This site asks a binder to cover oily and charged surface at once. The target, an N-acetyltransferase domain-containing protein from Eubacteriales, presents a helix in which aromatic rings lie among acids and a lysine, beside a loop that also mixes the two kinds of surface. The binder is a 65-residue minibinder. Every structure and binding effect described here is computed, not measured.

Target sequence: MPDINLKAVLLVRLSEAELPDLEAFDCGDAEMNSFLKDEAYSEQESGMNSTILLYYQGELAAFCSVCCDSIPLSKKEREEEKIEAAYKVPAIKIARLGRAFKYKDYGVGSFLIDYVKDIAFELSASKVGVRFLTLDAYSGKEQYYSDKGFIRNEAMNKRMDGTVSMRADVFD

Starting binder: MLDEFGIILRIRTENNIVVEIDEEEFDKMTSEERKRAFEYVREKLKEEGYKVLKRRRGKITVKPL

At the start, the binder's second helix rests on target F121 and reaches toward target F171 and D172. Its third strand runs along target F111, D114, Y115 and D118.

Trial 1 combines R34L, R55Y and R56V, which are predicted to strongly disfavor binding to the target. Binder R34 forms a salt bridge with target D172, R56 forms one with target D114, and R55 hydrogen bonds to the backbone of target V170 and D172. With all three arginines replaced, the model finds no reliable placement. Lost polar anchoring is a plausible cause, though no single substitution can be blamed.

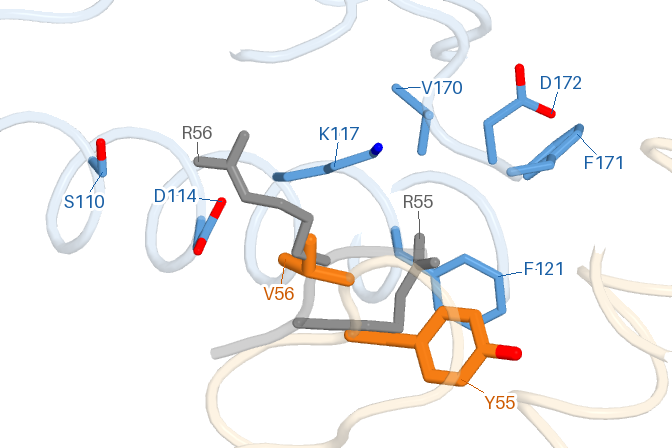
R55Y and R56V near target D114, K117 and D172, with old side chains gray, new ones orange and target residues blue. Each close-up shows one of several predicted models, with close polar atoms joined by dashes; the text counts only contacts that most of the models share.

Trial 2 makes R56D, which leaves predicted binding about the same. The aspartate still lies against target D114, but trades a salt bridge for a like-charge encounter and gives up the contacts with target K148. Tolerance of a full charge reversal suggests that this bridge contributes little. The starting design remains the running best.

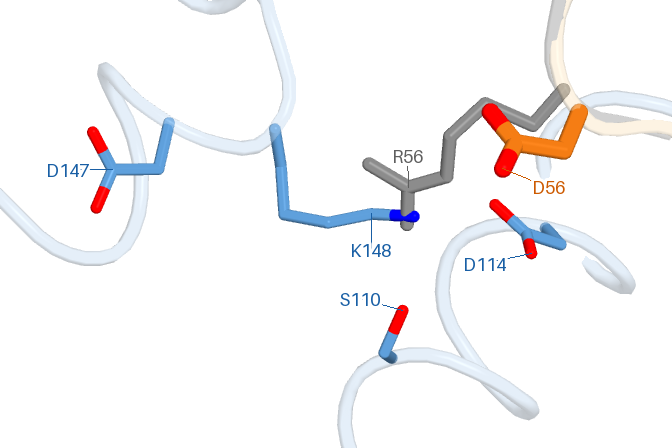
R56D beside target D114 and K148.

For trial 3, with R42Y, K54A and R55L, the model predicts a much weaker interface. In the running best, binder R42 pairs with target D118 and E122, K54 lies against target F111 and D114, and R55 holds the backbone of the target's terminal loop. The variant has no dependable pose. Removing so much positive charge from a face that meets acids may be responsible, and the set is dropped.

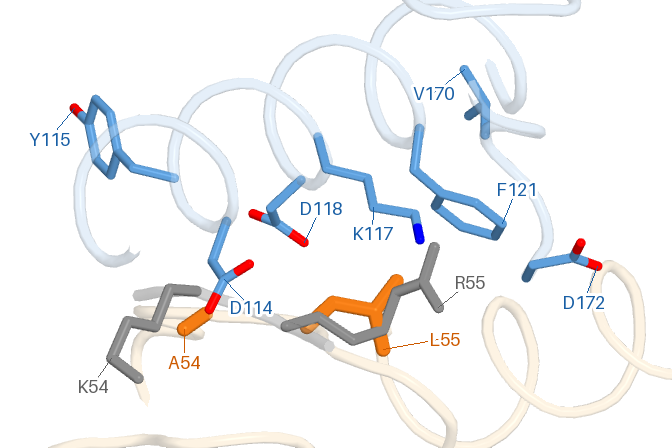
R55L and K54A near target D114, Y115, D118 and F121.

Checked in silico, R34K in trial 4 looks like an upgrade. The lysine keeps the salt bridge to target D172 and adds contact with target F171, while binder R57 gains its own bridge to D172. A slimmer, flexible cation may be better able to lay its carbon chain against the ring while reaching the acid. This becomes the running best.

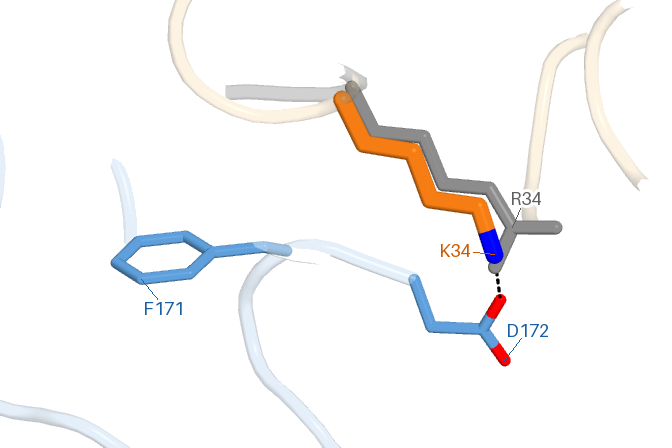
R34K beside target F171 and D172.

In trial 5, R55L alone is predicted to disfavor binding heavily. Binder R55 sits close to the like charge of target K117, but it also hydrogen bonds to the backbone of target V170 and D172, which a leucine side chain cannot do. No convincing complex emerges, suggesting that in this background nothing makes up for the lost hold on that loop.

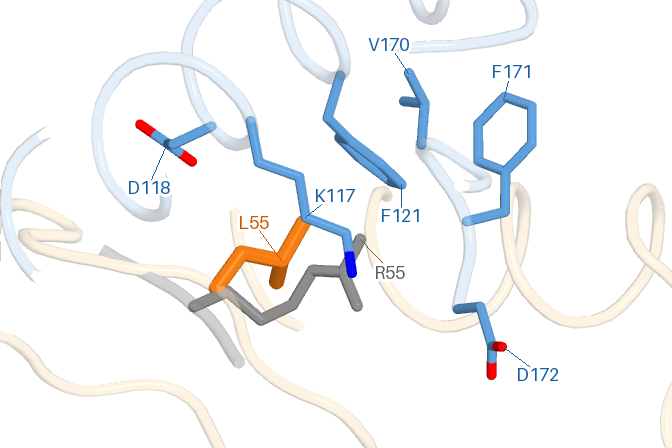
R55L near target K117, F121, V170 and D172.

Trial 6 brings K34E, E39N and R56K, and predicted binding falls sharply, with no trustworthy pose. Binder E39 had touched target F121, and R56K preserves the charge facing target D114. K34E is the likeliest culprit, since it puts an acid where the partner of target D172 was, but the trial does not isolate it.

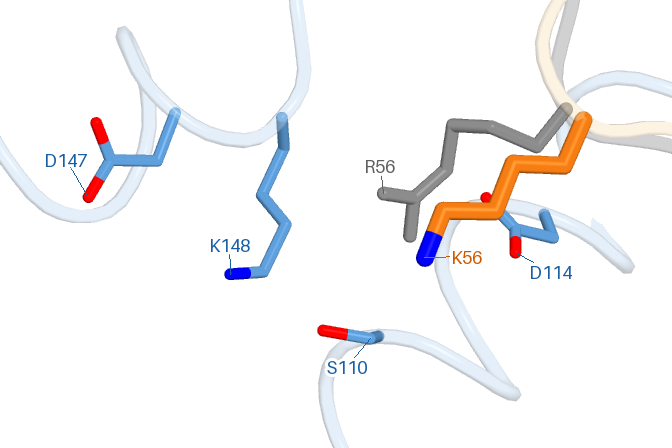
R56K near target D114 and K148.

In trial 7, the model says that K34I, F38Y, E39K and R57A greatly weaken the interface. Binder K34 and R57 are the salt-bridge partners of target D172, and both disappear. Positions 38 and 39, which lie on target F121, gain a hydroxyl and a reversed charge. The binder no longer settles in place, possibly because D172 is left unpaired.

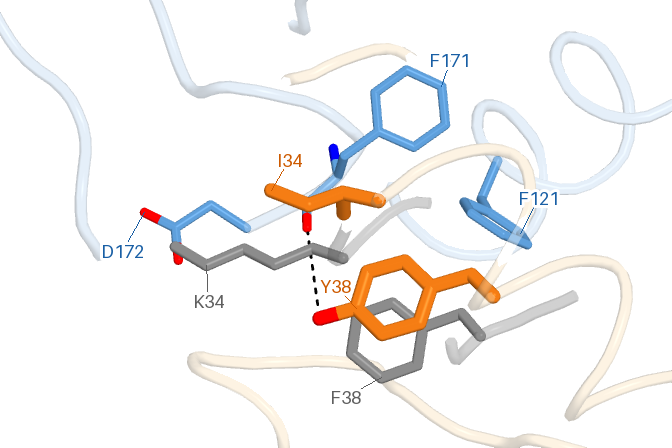
K34I and F38Y near target F121, F171 and D172.

Trial 8 tests K34V alone, and in silico it looks like a major downgrade. Valine is too short to reproduce the lysine's reach toward target F171 and has no charge to offer target D172. The pose becomes uncertain, which supports the inference that position 34 needs a long, positive side chain. The R34K design remains the running best.

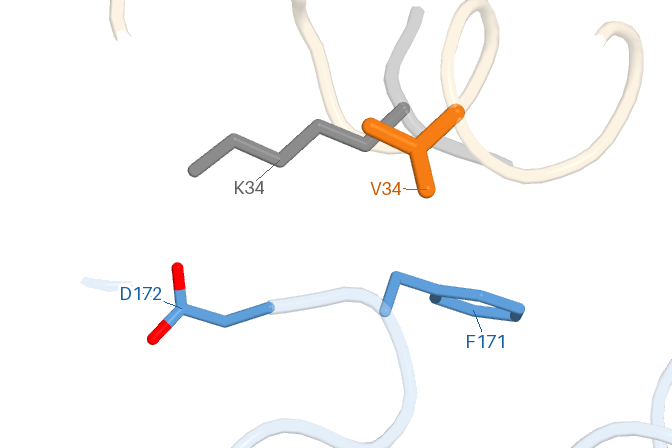
K34V beside target F171 and D172.

Trial 9 introduces F38L, K44R and L53I, which together are predicted to favor binding. Binder L38 stays on target F121, as the phenylalanine did. I53 keeps target F111 and exchanges target Y115 for L6, while neither residue at 44 touches the target consistently. Binder N16 gains hydrogen bonds to the backbone of target I4 and L6, and R57 rests against target D172, although S31 and K34 lose contact with target F171. The binder may be seating better against the target's N-terminal segment. All three substitutions carry forward, with the credit undivided.

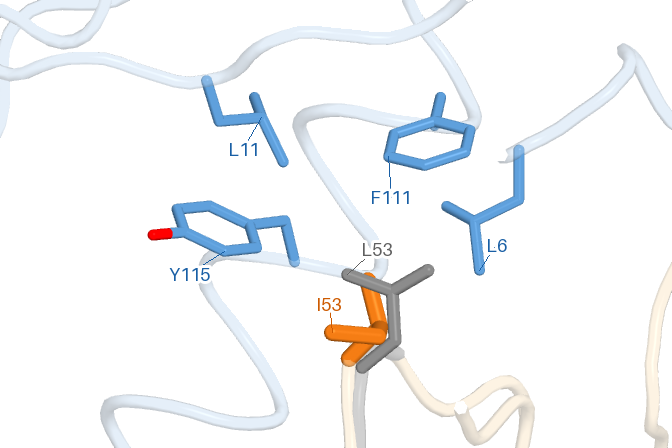
L53I among target L6, L11, F111 and Y115.

With S31P, R55L and T61Y in trial 10, computed binding drops steeply. Binder S31 hydrogen bonds to target R131 and D169, and proline removes its hydroxyl while constraining the backbone. R55L again gives up side-chain bonds to the terminal loop, and T61 had only grazed target L6. With no credible pose, the tyrosine's effect cannot be read, and the set is discarded.

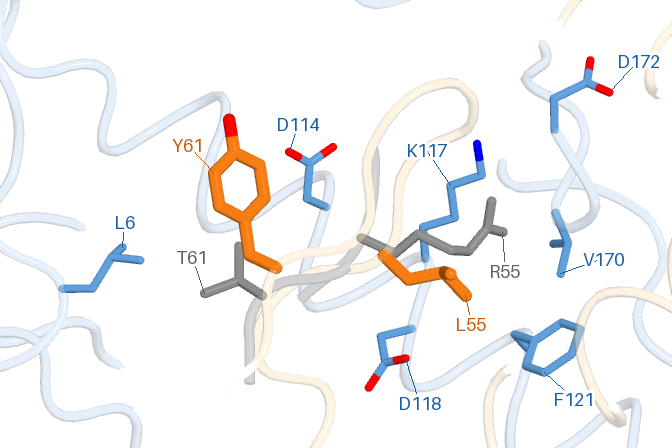
R55L and T61Y near target L6, D114, K117 and F121.

Trial 11 makes N15Q, L38R and R42Q, and the modelled interface weakens severely, leaving no reliable arrangement. Binder N15 only brushes target D3 and N5, so the other substitutions are more suspect. L38R puts a charge in place of hydrophobic cover for target F121, and R42Q removes the salt bridges to target D118 and E122.

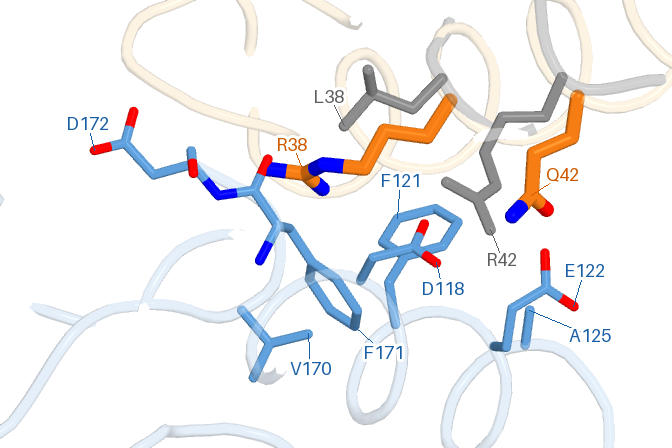
R42Q and L38R near target D118, F121 and E122.

Checked computationally, F26H, K34E and K54I in trial 12 amount to a large downgrade. Binder F26 had leaned on target D172, K34 had paired with it, and K54 had bridged to target D114 while touching F111. The model cannot place the variant with confidence. Repulsion between E34 and D172 would fit the earlier results, though the other substitutions may contribute. The trial 9 design stays the running best.

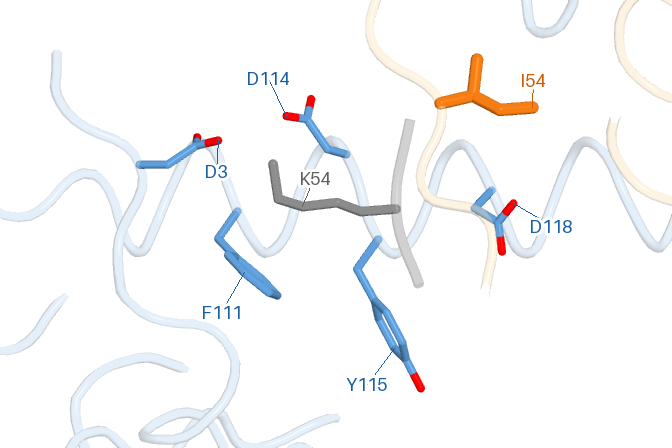
K54I near target F111, D114 and Y115.

In trial 13, E39V, K54A and R56A are predicted to favor binding to the target. Binder V39 keeps the contact with target F121, and A54 still lies against target F111 and D114, while A56 just skims target D114 and K117. Both salt bridges to D114 are gone, so they appear dispensable. Elsewhere, binder K34 regains target F171 and T61 settles on target L6, but I53 leaves target F111 and D27 nears the like charge of target D172. Small side chains may let the strand sit more comfortably, though the contacts do not clearly explain the gain. This set joins the running best.

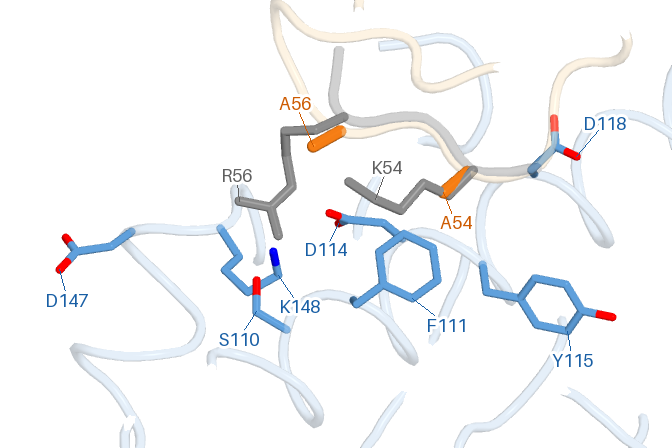
K54A and R56A near target F111, D114 and K148.

Trial 14 combines D27N, K34V, L38A and A54V, which markedly reduce predicted binding. Neutralizing binder D27 should ease repulsion from target D172, but K34V, already costly alone, removes a salt bridge to that acid. L38A shrinks the cover over target F121, and A54V adds bulk against target F111 and D114. No dependable pose results, and K34V may be enough to account for that.

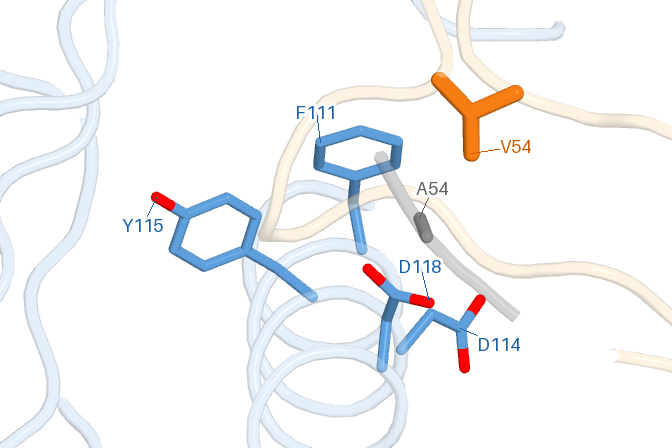
A54V near target F111, D114 and Y115.

For trial 15, the model says that R42Y, R55L, G58R and T61Y strengthen the interface. Binder Y42 replaces a salt bridge to target D118 with a hydrogen bond and lies against target F121 and E122. L55 keeps the backbone hydrogen bond with target D114 and nestles against target K117, D118 and F121, without the arginine's like-charge conflict. Where G58 made no lasting contact, R58 forms a salt bridge with target D172 and a hydrogen bond to its backbone. Y61 extends the contact at target L6 to F111. Binder I53 shifts from target L6 back to F111, A56 closes on target D114, and K35 leaves target F121.

Every earlier variant containing R55L fared badly in the predictions. A reasonable inference is that R58 takes over the hold on the terminal loop, freeing position 55 to be hydrophobic. No variant isolates that pairing, and the background has also changed. All four substitutions carry forward.

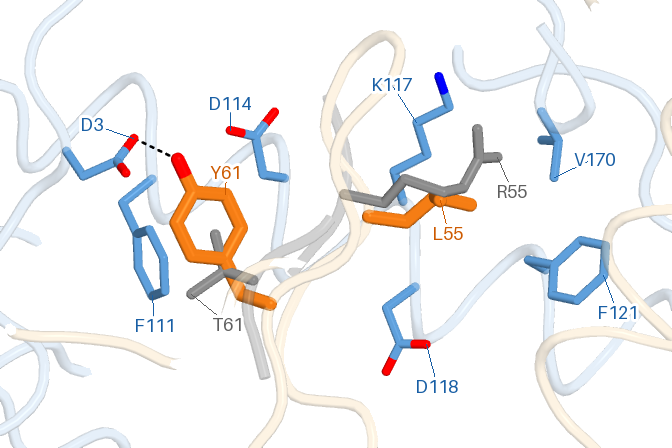
R55L and T61Y near target F111, K117, D118 and F121.

Trial 16 makes N16M, L55F and K63R, and in silico they look like a severe downgrade, with no well-defined complex. Methionine cannot reproduce the side-chain hydrogen bonding available to binder N16 at the backbone of target I4 and L6. Phenylalanine may also crowd the space L55 fills between target K117, D118 and F121. Binder K63 has no regular target contact, making it the least likely cause.

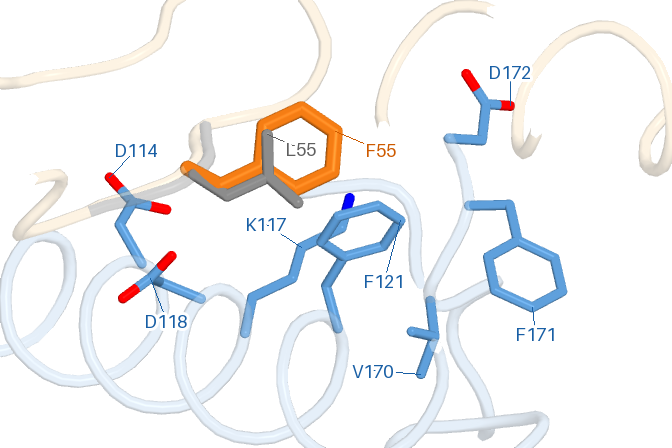
L55F near target K117, D118 and F121.

The best design overall is the one from trial 15, predicted to bind far better than the start and with a confidently modelled interface. It carries R34K, F38L, E39V, R42Y, K44R, L53I, K54A, R55L, R56A, G58R and T61Y.

Final binder: MLDEFGIILRIRTENNIVVEIDEEEFDKMTSEEKKRALVYVYERLKEEGYKVIALARRKIYVKPL

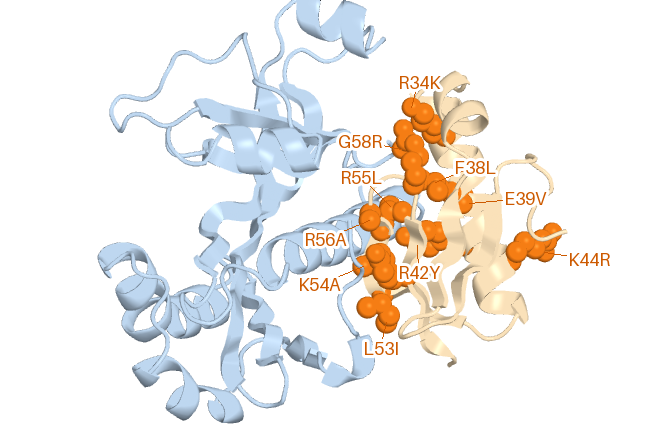
The whole final complex, with the target pale blue, the binder pale orange and side chains that differ from the start as orange spheres.

The predictions favor a binder that pairs target D172 with positive charge and covers the nearby rings with hydrophobic side chains. The clearest requirement is a long cation at binder position 34, preferably lysine, with R57 and R58 also engaging D172. Target F121 is well served by binder L38, Y42 and L55, and the patch at target L6 and F111 by I53 and Y61. Alanine suffices at binder 54 and 56, where the strand crosses target D114 and position 55 supplies a backbone hydrogen bond. The hydrogen bonds from binder N16 and S31 look worth keeping, though neither position is tested alone.

The predictions argue against acidic or hydrophobic residues at 34, and against removing R55 without another hold on the target's terminal loop. Arginine or alanine at 38 and aromatic rings at 55 also warrant caution, although that evidence comes only from combined substitutions.